How does an antibody grip a surface crowded with arginines? The site on this target, the FAD assembly factor SdhE from Granulosicoccus, was mostly helical, with a short loop and a tryptophan set among its charged residues. Arginine can pair with a carboxylate, donate hydrogen bonds or lie against a nonpolar group, so its presence alone does not say which partner to offer.

The target sequence was: MNVEAEKLSKLRWRCRRGMRELDQAMRAYLDDHYVAASADEQALFEELQDLQDPDLFKLISGKAKEARYQIILDKMSFTLASRT

The starting antibody Fv was: VH: QVQLQQPGADLVRPGVSVKLSCKASGYTFTDSYINWVKQRPGQGLEWIGMIHFLDGDTRLSQKFKDKATLTVDKSSSTAYMQLSSPTSEDSAVYYCAREDVEKDALDYWGQGTLVTVSA VL: DIVLTQSPASLTVSLGQRATISCRASKSITFSIDNFLEWYQQKPGQPPKLLIYRASNLASGIPARFSGSGSRTDFTLTINPVEADDVATYYCQQDFKLPLTFGGGTKLEIK

Co-folded model of the target and the binder:
């Protein structure tokens, strides 16, 4: 397995949070946007993965706002909506 | 073809830790996780936890946090579950199962290891 | 924890008839269009075998006479027509929230 495939596997594991609301939002971004994103945006997504689940859930559900993550959160929401 | 190889039985003395093995072959580990499931004789199925081969990081059922420890050896493609301080309540068949991330399901199971805790 | 309640606990059907097994979740296990419910078949002395994933998708190598349906909290496994090889215990399982949990099982017998 090459280094890029191992990195994506580790990022995908980090999407596995123990609630499908979190898992599916994180997977949506990873699958559709991460590889094509800028290095700065990729770093923001990885930072988002470091949050504790309650804080992450508030952001993904829209109960809390953080302007710096908003581009990623919007892409999650758009991608999930387009799959319906 | 996907295979998860488990020893068929393990006779265990009370209080002596035992380490169960699950050797994985026939697939790419980037796309799956190994889960462990307990089944007492004639009873239903109970999830213990899961582990990522590459990270070695785990998700563990709260019920089993003080009973089970999950590890991997990447070089031998083997997942392990250690049962600490076994009692008769730990006598069961223990399955390992592959969780495929695309299916979100336990699509391949080992044959199970029957653990018997005797006096 | 999400509790899955299966009914009936056992059923007996004739060869060639339809068998219907119910699984009810203590809370919704649906997100967007996906239903995070699996069905497994277990014969004595064997591990569980995946039949259906995400409520309605047939697993590889499983005959089309098995089907799954349902959403939110109410799910059904249907076997039609029932064949002799279908004598087994059937379990539902949710993977919506950790810990993963299983239903209590439904034993299918042929009369």
């Amino acid at each position: 397995m090459n280094v890029e495939a191992e990195k994506l596997s580790k990022l995908r594991w980090r999407c596995r949070r123990g609630m499908r609301e979190l898992d599916q939002a994180m997977r949506a971004y990873l699958d559709d946007h991460y590889v094509a994103a800028s290095a700065d945006e990729q770093a923001l997504f990885e930072e988002l993965q470091d949050l504790q689940d309650p804080d992450l859930f508030k952001l993904i559900s829209g109960k809390a706002k953080e302007a710096r993550y908003q581009i990623i959160l919007d892409k999650m929401s758009f991608t999930l909506a387009s799959r319906t | 073809q996907v295979q998860l190889q488990q020893p068929g039985a393990d006779l265990v003395r009370p209080g002596v830790s035992v380490k169960l093995s699950c050797k994985a072959s026939g697939y790419t580990f980037t796309d799956s996780y190994i889960n462990w499931v307990k089944q007492r004789p004639g009873q239903g199925l109970e999830w213990i936890g899961m582990i990522h081969f590459l990270d070695g990081d785990t998700r563990l059922s709260q019920k089993f946090k003080d009973k089970a420890t999950l590890t991997v050896d990447k070089s031998s493609s083997t997942a392990y579950m250690q049962l600490s301080s076994p009692t008769s309540e730990d006598s069961a068949v223990y399955y390992c199962a592959r969780e495929d991330v695309e299916k979100d399901a336990l699509d391949y199971w080992g044959q199970g290891t029957l653990v018997t805790v005797s006096a | 924890d999400i509790v899955l309640t299966q009914s009936p606990a056992s059923l007996t059907v004739s060869l060639g008839q339809r068998a219907t097994i119910s699984c009810r979740a203590s809370k919704s296990i649906t997100f967007s269009i996906d239903n995070f419910l699996e069905w497994y078949q277990q014969k004595p002395g064997q591990p569980p075998k995946l039949l259906i994933y995400r409520a309605s998708n047939l697993a590889s190598g499983i005959p089309a006479r098995f089907s799954g349906s349902g959403s939110r909290t109410d799910f059904t496994l249907t076997i039609n027509p029932v064949e002799a090889d279908d004598v087994a215990t059937y379990y539902c399982q949710q993977d919506f929230k950790l810990p993963l949990t299983f239903g209590g099982g439904t034993k299918l017998e042929i009369k």

HC and LC mark the antibody's heavy and light chains, each numbered sequentially rather than by an antibody scheme. All structures and effects on binding described here were computed, and none was measured.

In the starting model, CDR-H1 and CDR-H2 covered the target's first helix around Ser9 and Trp13. Acidic residues in CDR-H3 met target Arg12, Arg16, Arg20 and Arg27, while the LC loops lay along the stretch from Gly18 to Gln24.

The HC Y33E mutant was predicted to bind worse than the starting design. HC Tyr33, in CDR-H1, had packed against target Trp13, and glutamate still reached it. A flexible, charged side chain was probably a poor substitute for an aromatic ring beside the indole, even on so basic a target.

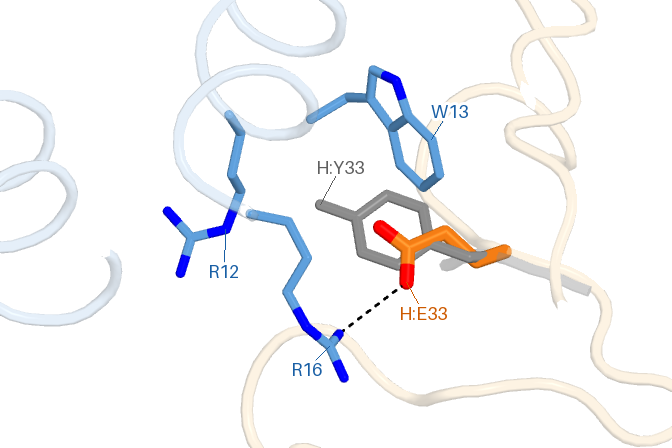
HC Y33E is shown with target Arg12, Trp13 and Arg16, with the old side chain gray, the new one orange and target residues blue, as in all the close-ups. Here and below, any dashes link polar atoms that lie close in one sampled model; a bond that most other predictions lack is treated as absent in the text.

HC L54S was expected to reduce affinity sharply. HC Leu54, in CDR-H2, had rested on target Met1 and Glu6. The mutant could not be placed reliably on the target, so its contacts were unknown, but serine plausibly offered too little nonpolar surface to cover this end of the helix.

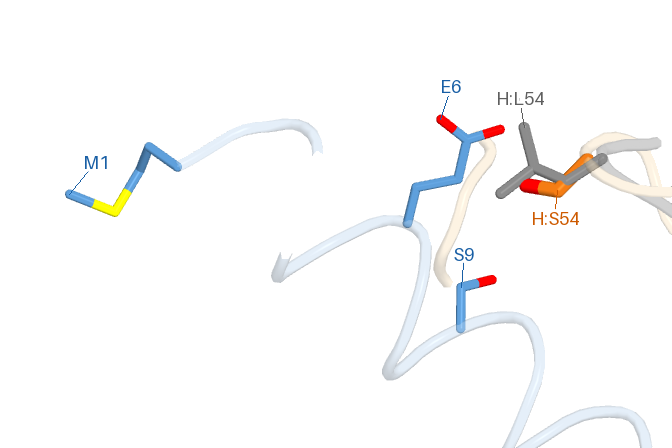
HC L54S is shown with target Met1, Glu6 and Ser9.

The LC D34F mutant ranked lower than the starting design. LC Asp34, in CDR-L1, only grazed target Gln24, and phenylalanine did no more. The larger ring found nothing new to pack against, although the contacts did not explain why it carried a cost.

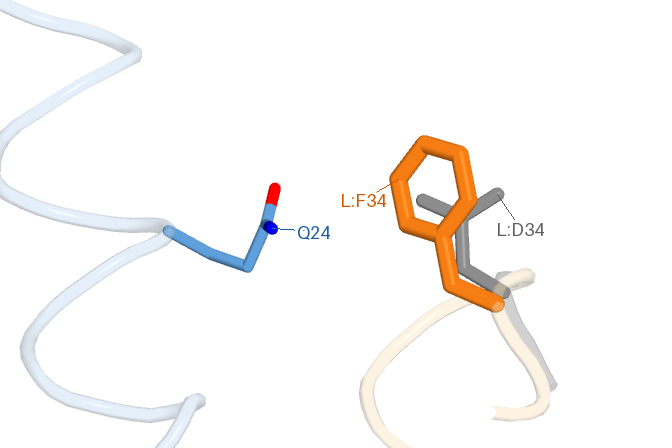
LC D34F is shown with target Gln24.

Combining HC R59Y/V101I with LC F36S gave a much poorer predicted binder. HC Arg59 had lain against target Trp13 and hydrogen-bonded to the backbone of Arg16. HC Val101 had packed on Arg12, with its backbone bonded to Arg27, and LC Phe36 had covered Arg20 and Gln24. With several parts of the interface altered and no dependable model of the complex, the loss could not be assigned to one mutation.

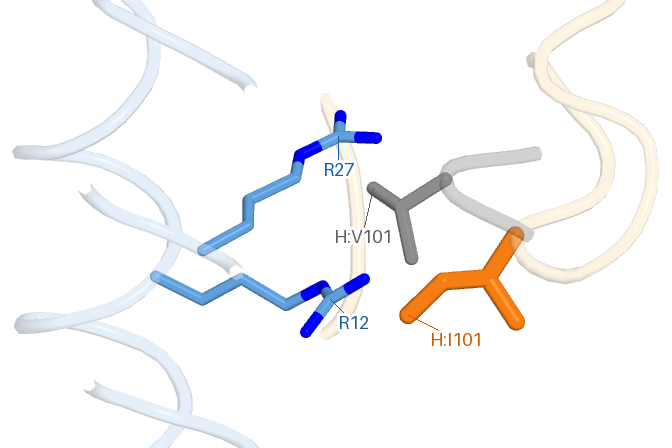
HC V101I is shown with target Arg12 and Arg27, with the mutant laid onto the earlier design's pose.

With LC L98V, the antibody was predicted to bind worse. Like leucine, valine at this CDR-L3 position touched target Gly18 and made a main-chain hydrogen bond with it. Elsewhere, HC Asp55 gained a salt bridge to Lys10, while HC Asp57 lost its hydrogen bond to Trp13. The shorter, β-branched side chain may have shifted the fit, but the local contacts showed no clear cause.

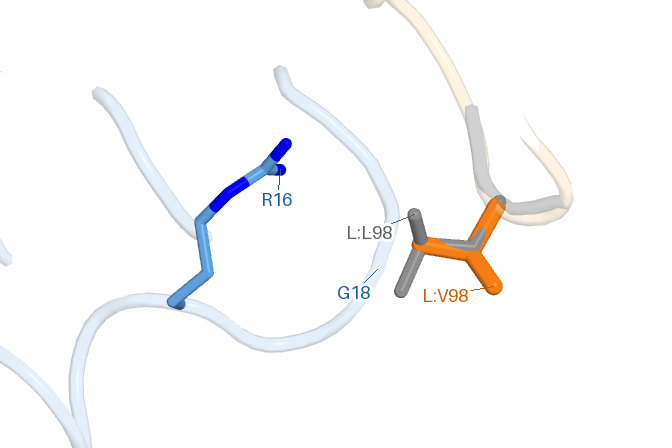
LC L98V is shown with target Arg16 and Gly18.

HC Y33S/M50L together with LC F31S ranked far lower. HC Tyr33 and HC Met50 had both packed on target Trp13, the methionine also reaching Arg16, and LC Phe31 had covered Glu21, Gln24 and Leu80. No trustworthy pose emerged. Exchanging aromatic rings for serines probably stripped packing from both chains, though the share of each mutation was unknown.

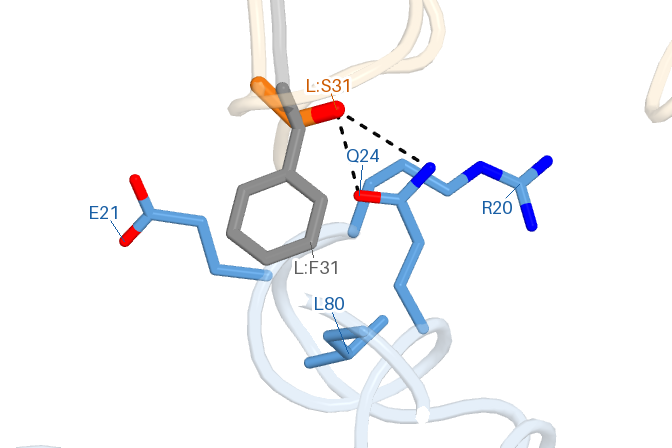
LC F31S is shown with target Arg20, Glu21, Gln24 and Leu80.

HC L54I left predicted affinity about the same, and leucine was kept. Isoleucine retained the contact with target Glu6 and exchanged Met1 for Lys10. Set beside the serine mutant, this suggested that the position needed aliphatic bulk but allowed some freedom in its shape.

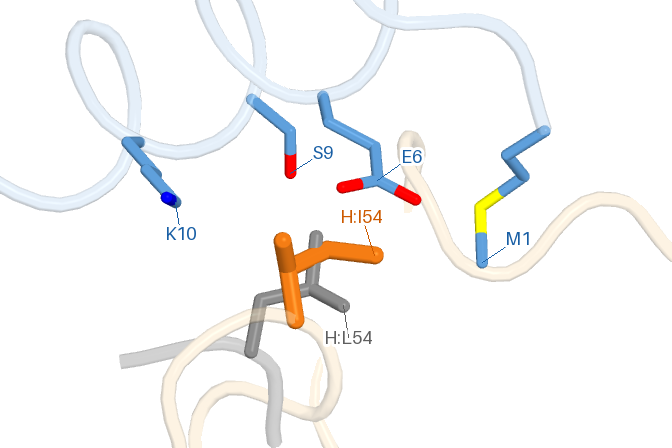
HC L54I is shown with target Met1, Glu6, Ser9 and Lys10.

The LC D95Q mutant ranked about level with the starting design and was not adopted. LC Asp95, in CDR-L3, had held target Arg20 through a salt bridge and a hydrogen bond from its own backbone. Glutamine kept the backbone bond, gave up the salt bridge and hydrogen-bonded to Arg16, apparently an even trade.

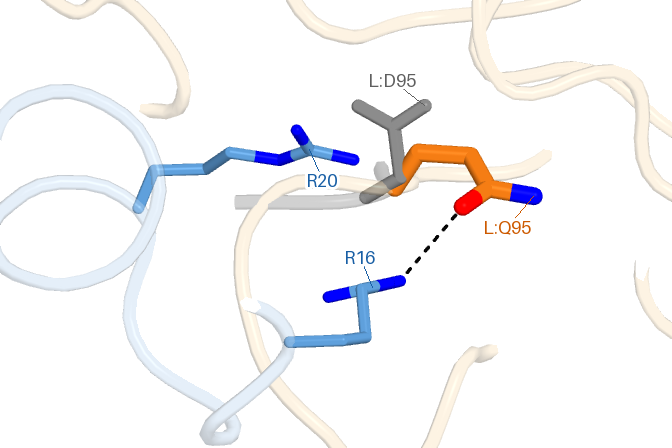
LC D95Q is shown with target Arg16 and Arg20.

HC D104E was expected to enhance affinity, and this mutant became the best design so far. Both acids at this CDR-H3 position formed salt bridges with target Arg20 and Arg27, although glutamate no longer packed on Arg20. The backbone of HC Thr30 gained a hydrogen bond to Arg12, and LC Phe31 lost touch with Leu80. The extra methylene may have let the charges pair while the rest of the antibody settled more comfortably.

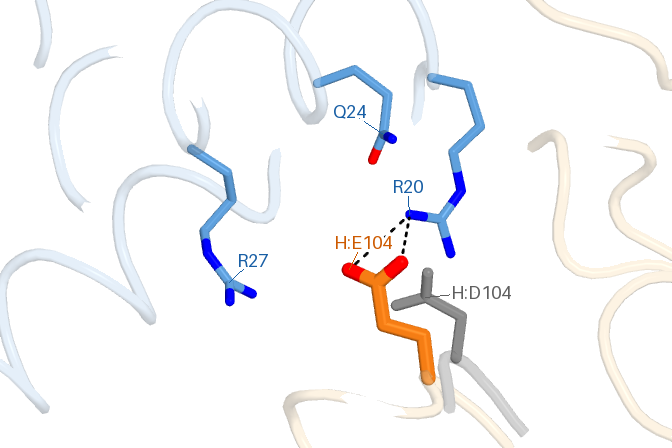
HC D104E is shown with target Arg20, Gln24 and Arg27.

Adding LC K97N gave a better predicted binder, which became the best design so far. LC Lys97 had only brushed target Gly18, whereas asparagine hydrogen-bonded to the backbone of Arg20. Removing a positive charge near the target's arginines may also have helped.

The effects spread to the other chain. HC His52 gained packing on Ser9, HC Asp55 gained packing on Trp13, and HC Arg59 bonded to the Trp13 backbone. Meanwhile, Arg27 lost its bonds to HC Val101 and HC Glu104, and Arg20 lost its salt bridge to LC Asp95. A design could therefore rank higher while giving up ion pairs.

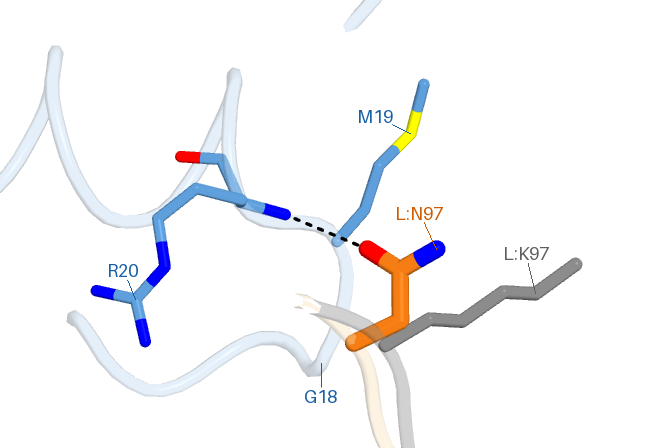
LC K97N is shown with target Gly18, Met19 and Arg20.

HC L54F/E104D with LC F31N was predicted to bind far worse than the best design so far. HC Leu54 had been touching target Met1, Glu6 and Lys10, but phenylalanine reached only Met1. LC Asn31 hydrogen-bonded to Gln24, replacing the ring's packing on Arg20, Glu21 and Gln24. HC Asp104 paired with Arg27 as well as Arg20, and LC Asp95 regained its salt bridge, while HC contacts with Ser9, Arg12 and Trp13 were lost. The added polar bonds seemingly could not repay the lost packing, although the mutations also undid an earlier gain and their effects could not be separated.

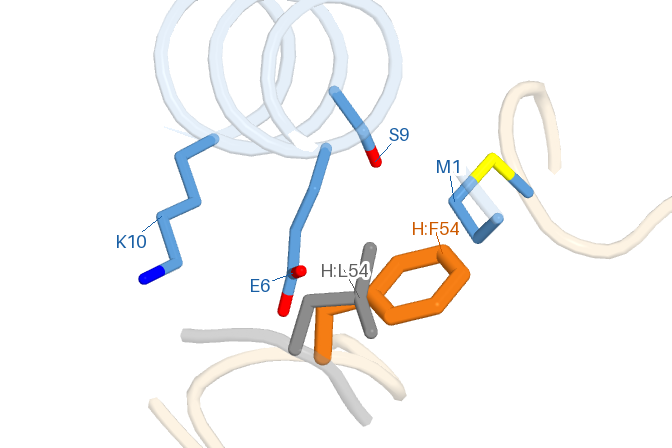
HC L54F is shown with target Met1, Glu6, Ser9 and Lys10.

LC L98F made little difference to predicted affinity and was set aside. LC Leu98 had been packing on target Arg16 and Gly18, and phenylalanine added Arg17 while preserving the main-chain bond to Gly18. Gains elsewhere, including HC Tyr33 against Arg16, came with losses such as HC Leu54 against Met1. The loop accepted a larger side chain, but the changes appeared to cancel.

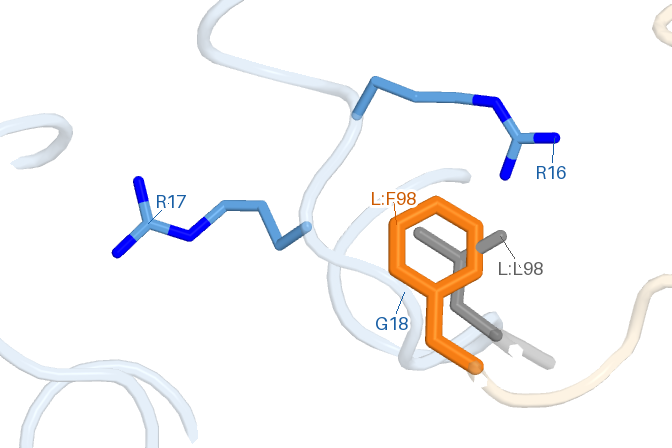
LC L98F is shown with target Arg16, Arg17 and Gly18.

The HC R59D mutant ranked far lower. HC Arg59, in CDR-H2, had packed on target Trp13 and hydrogen-bonded to the backbones of Trp13 and Arg16. The mutant's binding mode was uncertain, but aspartate is short and cannot donate hydrogen bonds to backbone carbonyls. These local needs probably mattered more than complementing the site's positive charge.

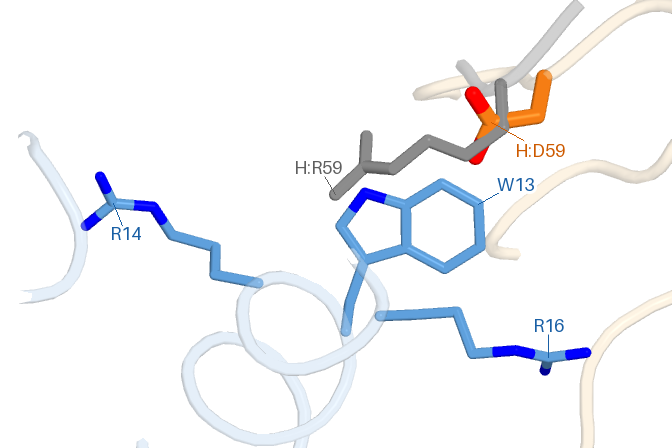
HC R59D is shown with target Trp13, Arg14 and Arg16.

HC Y33F was expected to reduce affinity. The ring still packed on target Trp13, but HC His52 lost its packing on Ser9, HC Asp55 left Trp13, and HC Arg59 lost its bond to the Trp13 backbone. Since glutamate had also fallen short, the position seemed to favor the whole tyrosine, whose hydroxyl perhaps helped organize its neighbors.

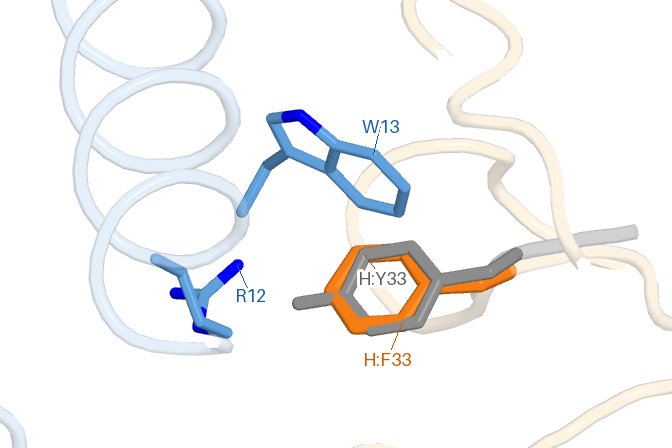
HC Y33F is shown with target Arg12 and Trp13.

LC D95E/F96I/L100I produced a poorer predicted binder. LC Glu95 and LC Ile96 preserved the backbone hydrogen bonds to target Arg20, and isoleucine still packed against it. LC Ile100 lost leucine's faint contact with Arg16. An aromatic face may have suited Arg20 better, but the contacts changed too little to explain the result or single out a mutation.

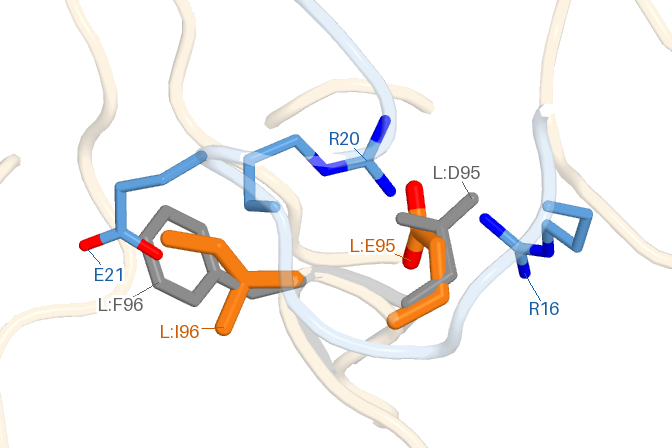
LC F96I and D95E are shown with target Arg16, Arg20 and Glu21.

LC D95Q, now made in the best design so far, again ranked about the same and was not kept. Here both aspartate and glutamine held target Arg20 only through their backbone. HC Val101 and HC Glu104 recovered their bonds to Arg27, while HC contacts with Met1 and the Thr30 bond to Arg12 disappeared. The charge at LC position 95 thus seemed dispensable in both backgrounds.

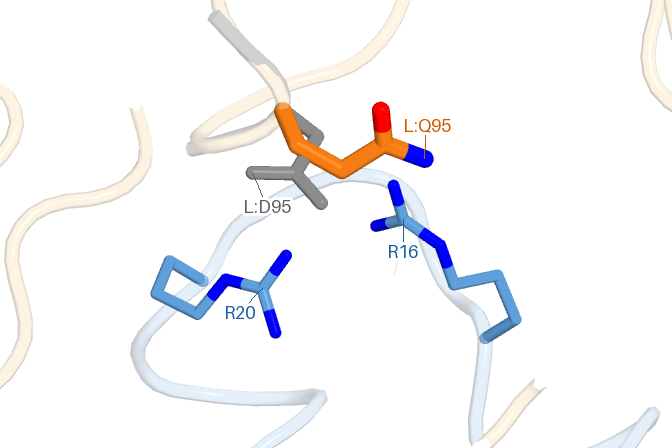
LC D95Q is shown with target Arg16 and Arg20.

HC D55Y combined with LC F31S/L100Y was predicted to bind much worse. HC Asp55 had touched target Trp13, LC Phe31 had covered Arg20, Glu21 and Gln24, and LC Leu100 had lain at the fringe of Arg16. The mutant gave no reliable complex to inspect. Every mutant lacking LC Phe31 had ranked far lower, which pointed to that ring, but each had carried other mutations too.

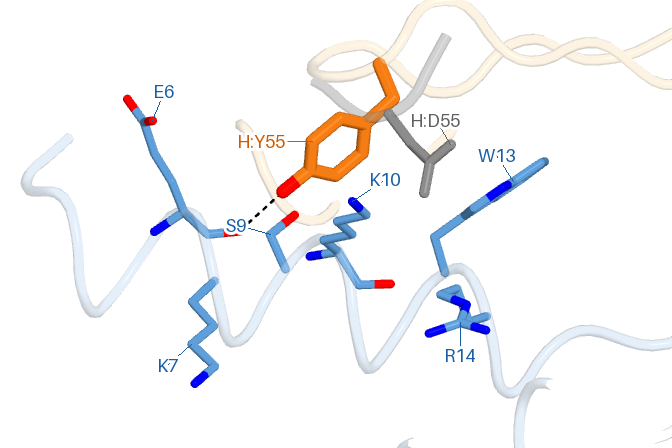
HC D55Y is shown with target Glu6, Lys7, Ser9, Lys10, Trp13 and Arg14.

HC D55E/E102D combined with LC L98F was predicted to bind better and became the best design so far. HC Glu55 packed on target Lys10, where aspartate had touched Trp13. HC Asp102 kept the salt bridge to Arg27 that glutamate had been making in the parent, and LC Phe98 again reached Arg17. HC Tyr33 and HC Met50 gained packing on Arg16, and HC Val101 bonded to Arg27, while LC Phe96 lost one hydrogen bond to Arg20. Because L98F alone had been neutral, the gain presumably involved one or both HC mutations, possibly acting together with it.

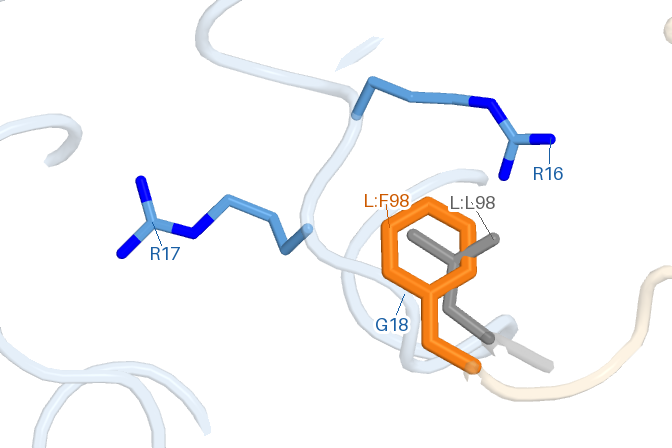
LC L98F is shown with target Arg16, Arg17 and Gly18.

This mutant was the best design overall, carrying HC D55E/E102D/D104E and LC K97N/L98F. It ranked far higher than the starting antibody, and its interface was predicted with confidence.

Its sequence was: VH: QVQLQQPGADLVRPGVSVKLSCKASGYTFTDSYINWVKQRPGQGLEWIGMIHFLEGDTRLSQKFKDKATLTVDKSSSTAYMQLSSPTSEDSAVYYCAREDVDKEALDYWGQGTLVTVSA VL: DIVLTQSPASLTVSLGQRATISCRASKSITFSIDNFLEWYQQKPGQPPKLLIYRASNLASGIPARFSGSGSRTDFTLTINPVEADDVATYYCQQDFNFPLTFGGGTKLEIK

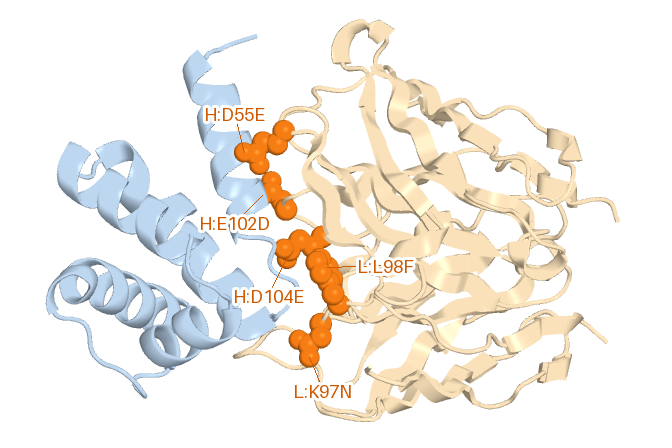
The whole final complex is shown with the target pale blue, the binder pale orange and the side chains that differ from the start as orange spheres.

Taken together, the predictions favored a binder that enclosed target Trp13 and Arg16, with tyrosine at HC 33 and arginine at HC 59, alongside HC Met50, His52 and Asp57. The start of the target's first helix favored a medium-sized aliphatic residue, leucine or isoleucine, at HC 54. The CDR-H3 acids met the arginines, with HC Glu99 at Arg16, HC Asp102 at Arg27 and HC Glu104 at Arg20, and glutamate outranked aspartate at HC 104.

On the LC side, the models favored main-chain hydrogen bonds from CDR-L3 to target Gly18 and Arg20, with leucine or phenylalanine at LC 98. Asparagine outranked lysine at LC 97, although its hydrogen bond was not evident in the final model. Aromatic cover of Arg20 by LC Phe31, Phe36 and Phe96 also seemed worth keeping, on the weaker evidence of combined mutants.

The predictions argued against shrinking the packing residues, putting a large ring at the peripheral LC 34, and placing acids at HC 33 or HC 59 simply because the target was basic. They favored carboxylates that could reach an arginine while leaving the packing around Trp13 intact.